User: The target is the C-terminal domain of a bacterial protein annotated as capsular polysaccharide assembling protein CapF, and the binder is a 71-residue minibinder.

Target sequence: MHKLGNIEVFESSCNISTVQDGRGAIFTWLPKEPIVEFNMLYFLPNKIRGNHFHPEFVEYFLIVEGSVVMVTKDPQTGKEINMLASKGVCFRTPPFTPHAVHAITDSTCVSLLTKPWDECDKPIIYEDLIEFDSQYKEFIKGINYDPSQNK

Starting binder: GGSTIIFATFIRDKNGKRYLLEITVDTGDSDSGSVRLYDEDDIEVFENDDDDFSLEEALAIAKALREFLKQ

The predicted pose of the binder on its target:
């Protein structure tokens, strides 16, 4: 299990048995907590959501289509962490964990919450994370996608 | 002093085995970078030594790792 500071990163388990009859495939993600709300998000290229943390819930963030950069800060070291991730990747963000999502392409994502948004006293606390400096831009341009990795 | 920035992404070998590619950059008066690779069990399987690199050089090493993994 890889971690980005406090954020856990994982991919689906696939139940192959349904693929064998020609109907397609089932991909399974296993949250640790019960999910009580989910939301579908659409991003245009280069758009950002986040720059905040959630005091009252765990958030699972699943990339259904496209590519995004997940930005967080490691609370133990203070290091900024930027992960380029694509379809199938899921992030588990604990409470009090600053994060932002920068979509590189048109992207569709699902956010899954362990407490309903409308039941929170304070669902969001702002914390500015993304600075778009030259190193961030150089990483995005310089990290080549290998087309053979996705089937 | 400067600050440390981590850039990461997944890469795969010819058999589809997944690795986390991690580039670390120290920001300040001079930029430097390092490159690490972790397997699926989060065990480090590659590290450039402690020599300083620019981000450009770290990305070149990352590209070479992708090419090596595809052999």
């Amino acid at each position: 299990m890889h971690k980005l500071g406090n954020i856990e990163v994982f991919e689906s388990s696939c139940n192959i048995s349904t693929v064998q009859d020609g109907r397609g495939a089932i991909f399974t993600w296993l949250p640790k907590e019960p999910i009580v709300e989910f939301n579908m998000l659409y991003f245009l290229p280069n758009k950002i959501r986040g720059n905040h943390f959630h005091p009252e819930f765990v958030e699972y963030f699943l990339i259904v289509e496209g590519s995004v950069v997940m930005v967080t800060k490691d609370p133990q070291t203070g290091k900024e962490i930027n992960m380029l991730a694509s379809k199938g990747v899921c992030f588990r963000t604990p409470p009090f964990t600053p994060h932002a999502v920068h979509a590189i392409t048109d992207s569709t994502c699902v956010s899954l919450l362990t407490k309903p948004w409308d039941e929170c006293d304070k669902p969001i606390i702002y914390e500015d994370l993304i600075e778009f400096d030259s190193q961030y831009k150089e990483f995005i341009k310089g990290i080549n996608y290998d087309p053979s990795q996705n089937k | 002093g400067g600050s440390t920035i981590i850039f990461a992404t997944f890469i795969r070998d010819k058999n589809g085995k997944r690795y986390l590619l991690e580039i670390t950059v120290d920001t300040g008066d001079s930029d430097s970078g390092s490159v690490r690779l972790y397997d699926e069990d989060d065990i480090e399987v590659f590290e450039n030594d402690d020599d300083d690199f620019s981000l450009e050089e770290a990305l070149a090493i990352a590209k070479a790792l992708r090419e090596f993994l595809k052999q």

Where does the binder sit?

Advisor: Its first strand pairs with the target strand running from K79 to L84. On one side, it reaches target H2, V9 and E11. On the other, that strand and the binder's helix meet a target helix carrying Q135, E138 and F139. The structures are computed rather than measured, as is every judgment of whether a change strengthens, weakens or maintains binding.

User: The first trial makes T4K and I6Q in the binder's first strand. What happens?

Advisor: Predicted affinity falls sharply. Binder T4 and I6 both rest against target K79 and form backbone hydrogen bonds with E80. K4 only grazes those residues, and Q6 holds just I81 and N82. The strand pairing seems to fray at this end, though either change could be responsible.

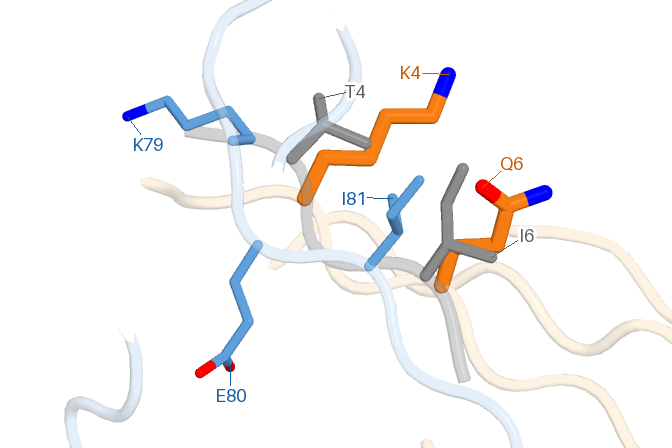
I6Q and T4K near target K79, E80 and I81, with old side chains gray, new ones orange and target residues blue. Only one of the repeated predictions is pictured each time, with dashes for its possible hydrogen bonds; the text goes by what most predictions agree on, which may be fewer bonds.

User: What about I6F alone?

Advisor: The design is far less likely to bind, by the model. F6 keeps target I81 and N82 and reaches L4, while binder I5 picks up target Q135, but the K79 packing and E80 backbone bond disappear. Hydrophobicity is evidently not enough. Isoleucine's branched shape, which suits strands, may be what matters.

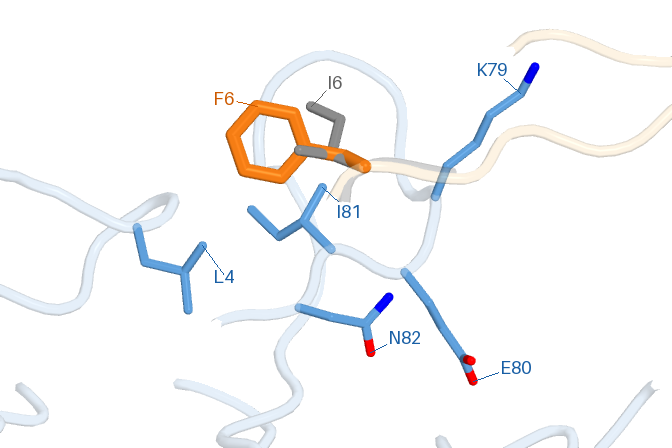
I6F beside target L4 and K79 through N82.

User: And I6M with D42T, in a binder loop?

Advisor: Predicted affinity falls a long way. Like glutamine and phenylalanine, methionine retains target I81 and N82 but lets go of K79 and E80. T42 still touches target H2, without the aspartate's hydrogen bond. The recurring loss at position 6 is suggestive, but D42T may contribute.

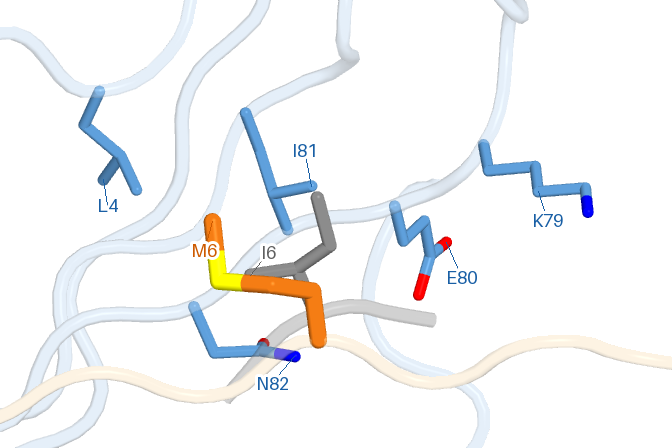
I6M beside target L4 and K79 through N82.

User: How do R12I and D39T fare?

Advisor: By the model, this variant is much less likely to bind. Binder R12, in the first strand, forms a salt bridge with target E11, and the loop residue D39 has a backbone hydrogen bond to target H2. Isoleucine cannot replace that charge pair, but the variant has no reliable predicted placement, so the cause is uncertain.

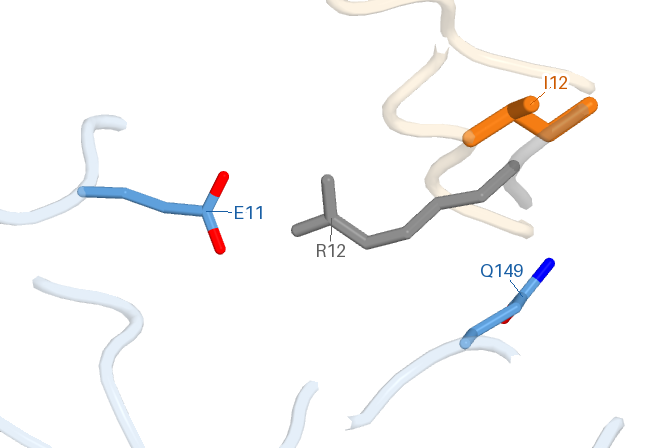
R12I near target E11 and Q149, with the variant laid onto the earlier design's pose.

User: What do F10L and L55A do?

Advisor: They bring a large fall in predicted affinity. Binder F10 lies among target H2, V9, E11, M83 and V89, while L55, on the binder's helix, meets Q135 and E138. No dependable complex emerges. Shrinking both side chains plausibly leaves gaps on both flanks of the paired strands.

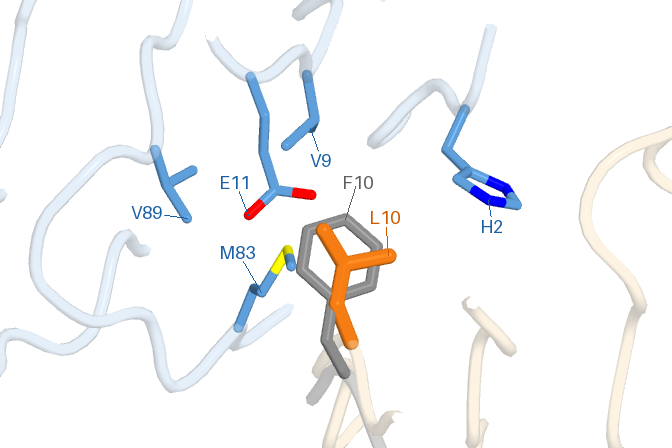
F10L among target H2, V9, E11, M83 and V89, with the variant overlaid on the earlier pose.

User: Next come D31I and D39K, both in loops.

Advisor: Predicted affinity falls steeply, and the model cannot settle on a bound arrangement. Binder D31 only brushes target Q135, and D39 bonds to H2 through backbone. Those contacts explain little, though removing aspartates might disturb the binder's own turns.

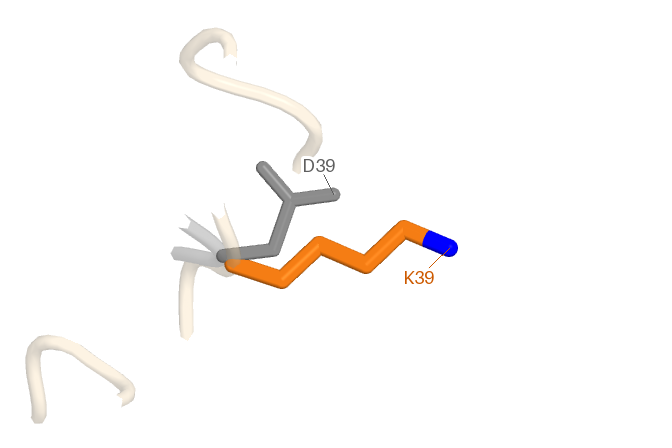
D39K overlaid on the earlier pose, with no target residue close enough to draw.

User: What about I11T in the first strand and K63Y in the helix?

Advisor: This pair is far less likely to bind, by the model, which finds no convincing placement for it. Neither original residue touches the target steadily, so the contacts offer no explanation.

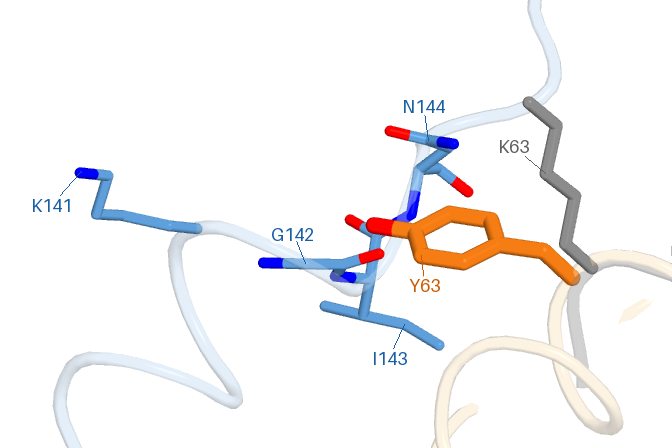
K63Y near target K141 through N144, with the variant overlaid on the earlier pose.

User: And I6L with R18E, in the second strand?

Advisor: Predicted affinity falls heavily, with no trustworthy complex to inspect. Binder R18 forms a salt bridge with target E11, which a glutamate would be expected to repel. Leucine also moves the branch point of the side chain that lies on target K79 and I81. Either could matter.

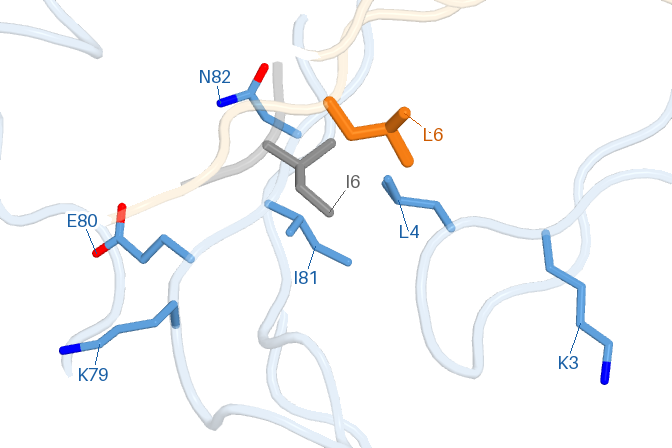
I6L near target K3, L4 and K79 through N82.

User: What does L55F do alone?

Advisor: Predicted affinity rises, and this becomes the current lead. F55 keeps leucine's contacts with target Q135 and E138 and adds F139. Binder T9 also reaches F139, K63 meets G142 and R66 meets I143, although L59 leaves G142. The larger ring probably helps the binder settle against the target helix.

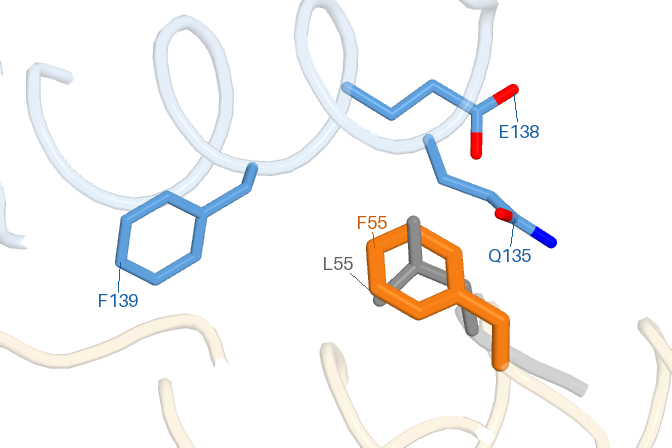
L55F against target Q135, E138 and F139.

User: With F55 in place, what about T4A?

Advisor: Predicted affinity holds steady, so T4 stays. Alanine preserves both the packing on target K79 and the backbone bond with E80, suggesting that threonine's hydroxyl is dispensable. Binder R66 loses its packing on target I143 without evident cost.

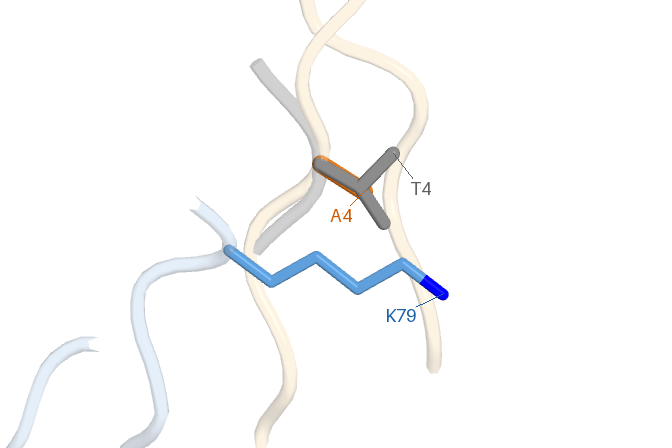
T4A next to target K79.

User: And R18V?

Advisor: The design becomes much less likely to bind, by the model, and its position on the target is unresolved. Valine cannot make arginine's salt bridge with target E11, which may be an important support for this version of the binder.

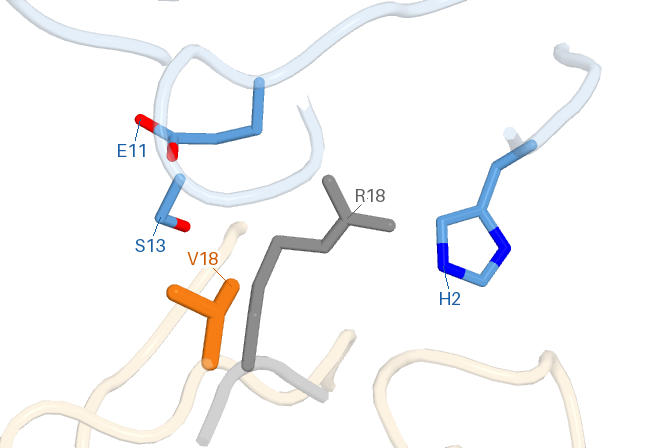
R18V near target H2, E11 and S13.

User: How about I5K in the first strand with R66K in the helix?

Advisor: Predicted affinity rises, making this the current lead, with F55, K5 and K66 carried forward. K5 lies against target E80, as isoleucine does, and adds a salt bridge with D133. K66 keeps a hydrogen bond to the backbone of target I143, but gives up arginine's packing there and its bond to G142.

Elsewhere, binder A8 and L20 gain target L4, D42 bonds to the backbone of target K3, and F55 leaves E138. The new charge pair is an appealing explanation, but neither change is tested alone.

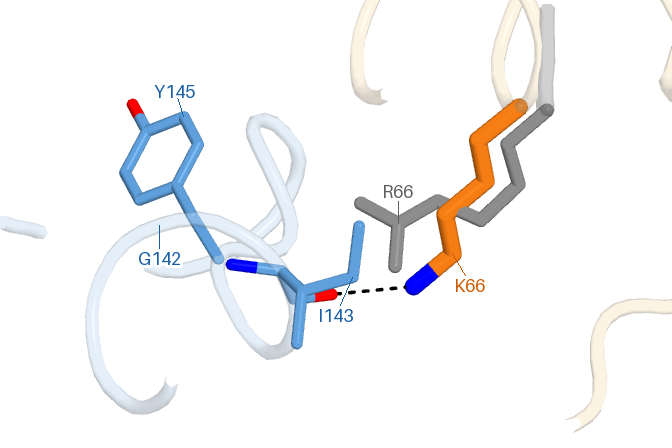
R66K beside target G142, I143 and Y145.

User: What does R18V do on this background?

Advisor: Here predicted affinity is essentially unchanged, and the current lead stands. V18 touches target E11 but lacks arginine's salt bridge and its hydrogen bond to H2. Binder D39 takes over from D42 in bonding to H2, and K70 pairs with target D146. Perhaps the interface now has enough support elsewhere to spare R18. The same change can cost very different amounts in different designs.

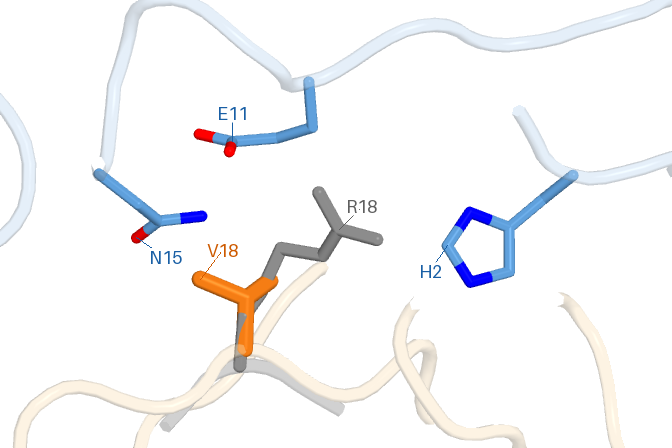
R18V near target H2, E11 and N15.

User: And R18V together with S3I?

Advisor: The design is about as likely to bind as the current lead, by the model, so neither change is kept. In the first strand, I3 reaches target E80, where serine makes no steady contact. V18 now touches target C14 in place of E11 and H2, and D39 again replaces D42 in bonding to H2.

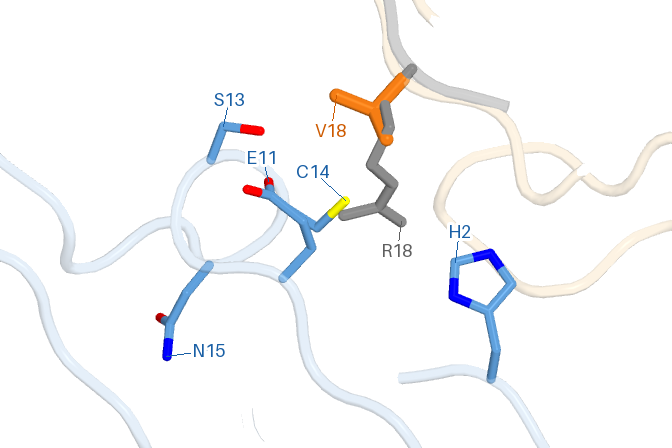
R18V near target H2, E11, S13, C14 and N15.

User: What about R18K with E40D, in a loop?

Advisor: Predicted affinity stays level. Lysine keeps the positive charge and the salt bridge with target E11, though not the bond to H2. D40, like glutamate, only skims target M1 and H2. Binder E56 no longer sits close to the like charge of target E138, with no net benefit.

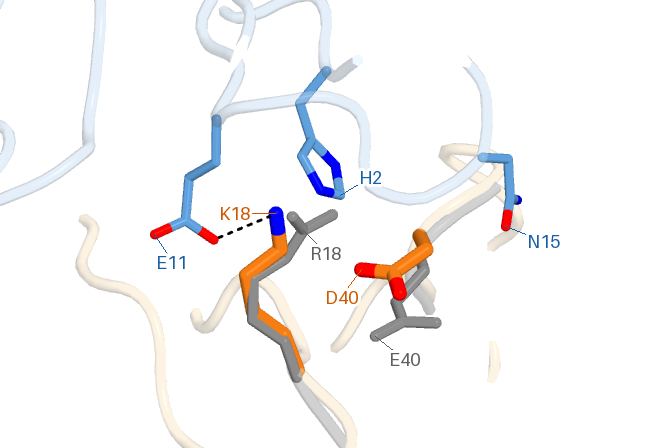
R18K and E40D near target H2, E11 and N15.

User: Does E22Q, in the second strand, make a difference?

Advisor: Predicted affinity hardly moves. Binder E22 rests against target L4, and glutamine makes only glancing contact. Neither that packing nor the charge appears essential.

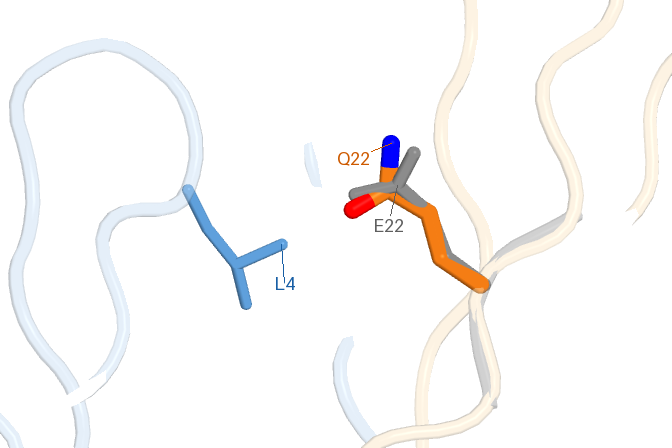
E22Q beside target L4.

User: How do F10Y and E40P fare?

Advisor: By the model, they leave the design about equally likely to bind. Y10 keeps all of phenylalanine's packing and adds hydrogen bonds to target H2 and the backbone of V9, while P40 stays at the fringe. Binder D39 replaces D42 in bonding to H2, and F55 regains target E138. The hydroxyl's new bonds may merely repay the cost of taking it out of water.

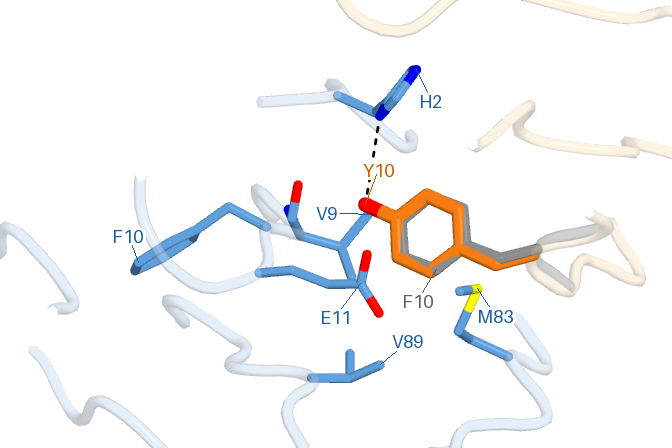
F10Y among target H2, V9, F10, E11, M83 and V89.

User: And E40K?

Advisor: Predicted affinity remains much the same despite the reversed charge. Either side chain makes only faint contact with target M1 and H2, which probably explains this position's tolerance.

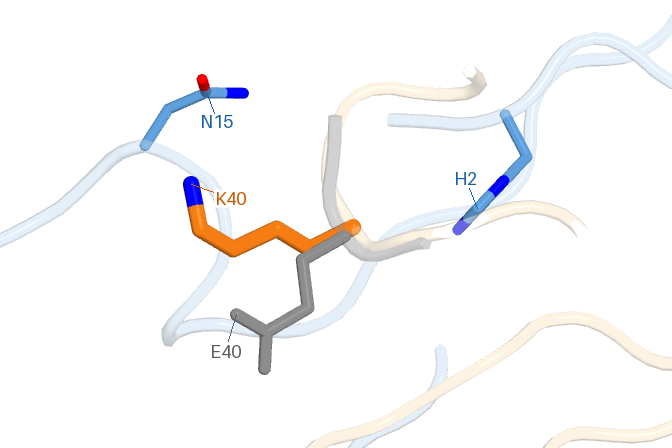
E40K near target H2 and N15.

User: What does F55Y do?

Advisor: It leaves predicted affinity about where it is, so F55 stays. Tyrosine still lies against target Q135, but exchanges packing on F139 for hydrogen bonds to the backbone of Q135 and F139. The trade appears even.

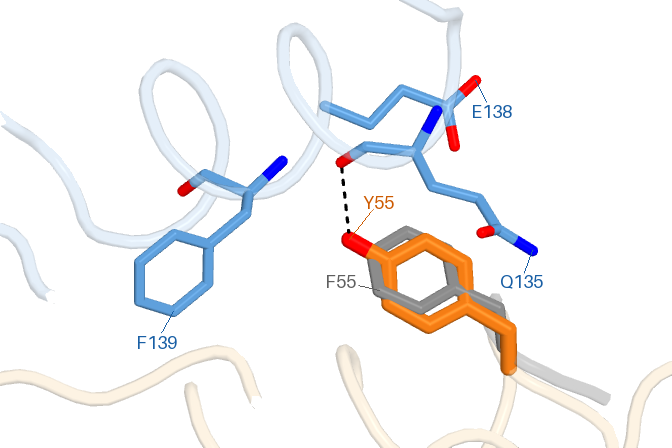
F55Y against target Q135, E138 and F139.

User: Which design is best overall?

Advisor: The one carrying I5K, L55F and R66K. Its predicted affinity is far above that of the starting design, and its interface is modelled with confidence.

Final binder: GGSTKIFATFIRDKNGKRYLLEITVDTGDSDSGSVRLYDEDDIEVFENDDDDFSFEEALAIAKALKEFLKQ

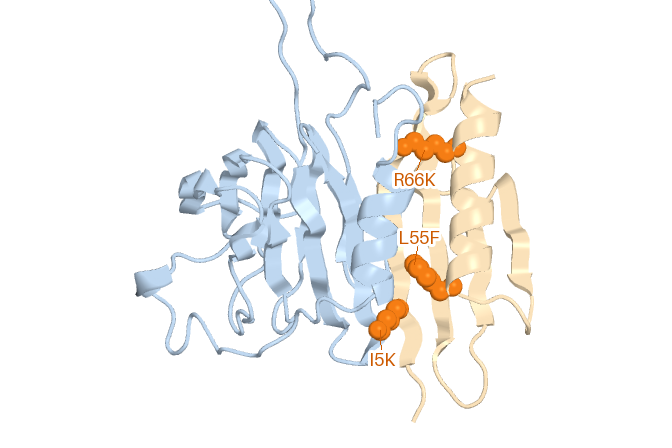
The final complex, with the target pale blue, the binder pale orange and side chains that differ from the start shown as orange spheres.

User: So what does this target want from a binder?

Advisor: The predictions favor a strand that pairs with target E80, N82 and L84. Along it, they favor a small residue at binder position 4 and isoleucine at 6, against target K79 and I81. Every replacement of I6 fares badly, although only phenylalanine is tested alone. Binder F7 stays throughout, lying against target Y136 and F139.

On one flank, they favor phenylalanine or tyrosine at binder position 10, by target V9, M83 and V89, with positive charge near target E11 from R12 and position 18. On the other, they favor phenylalanine or tyrosine at 55, against the target helix at Q135 and F139. Lysines at 5 and 66, reaching target D133 and the backbone of I143, are favored as a pair.

They argue against fraying the strand pairing, shrinking positions 10 and 55 together, or removing charge partners of target E11 before the rest of the interface is well supported. Both variants that replace binder D39 also fare badly, each with a second change. Binder positions 22 and 40 leave room for variation, and extra hydrogen bonds do not by themselves promise higher predicted affinity.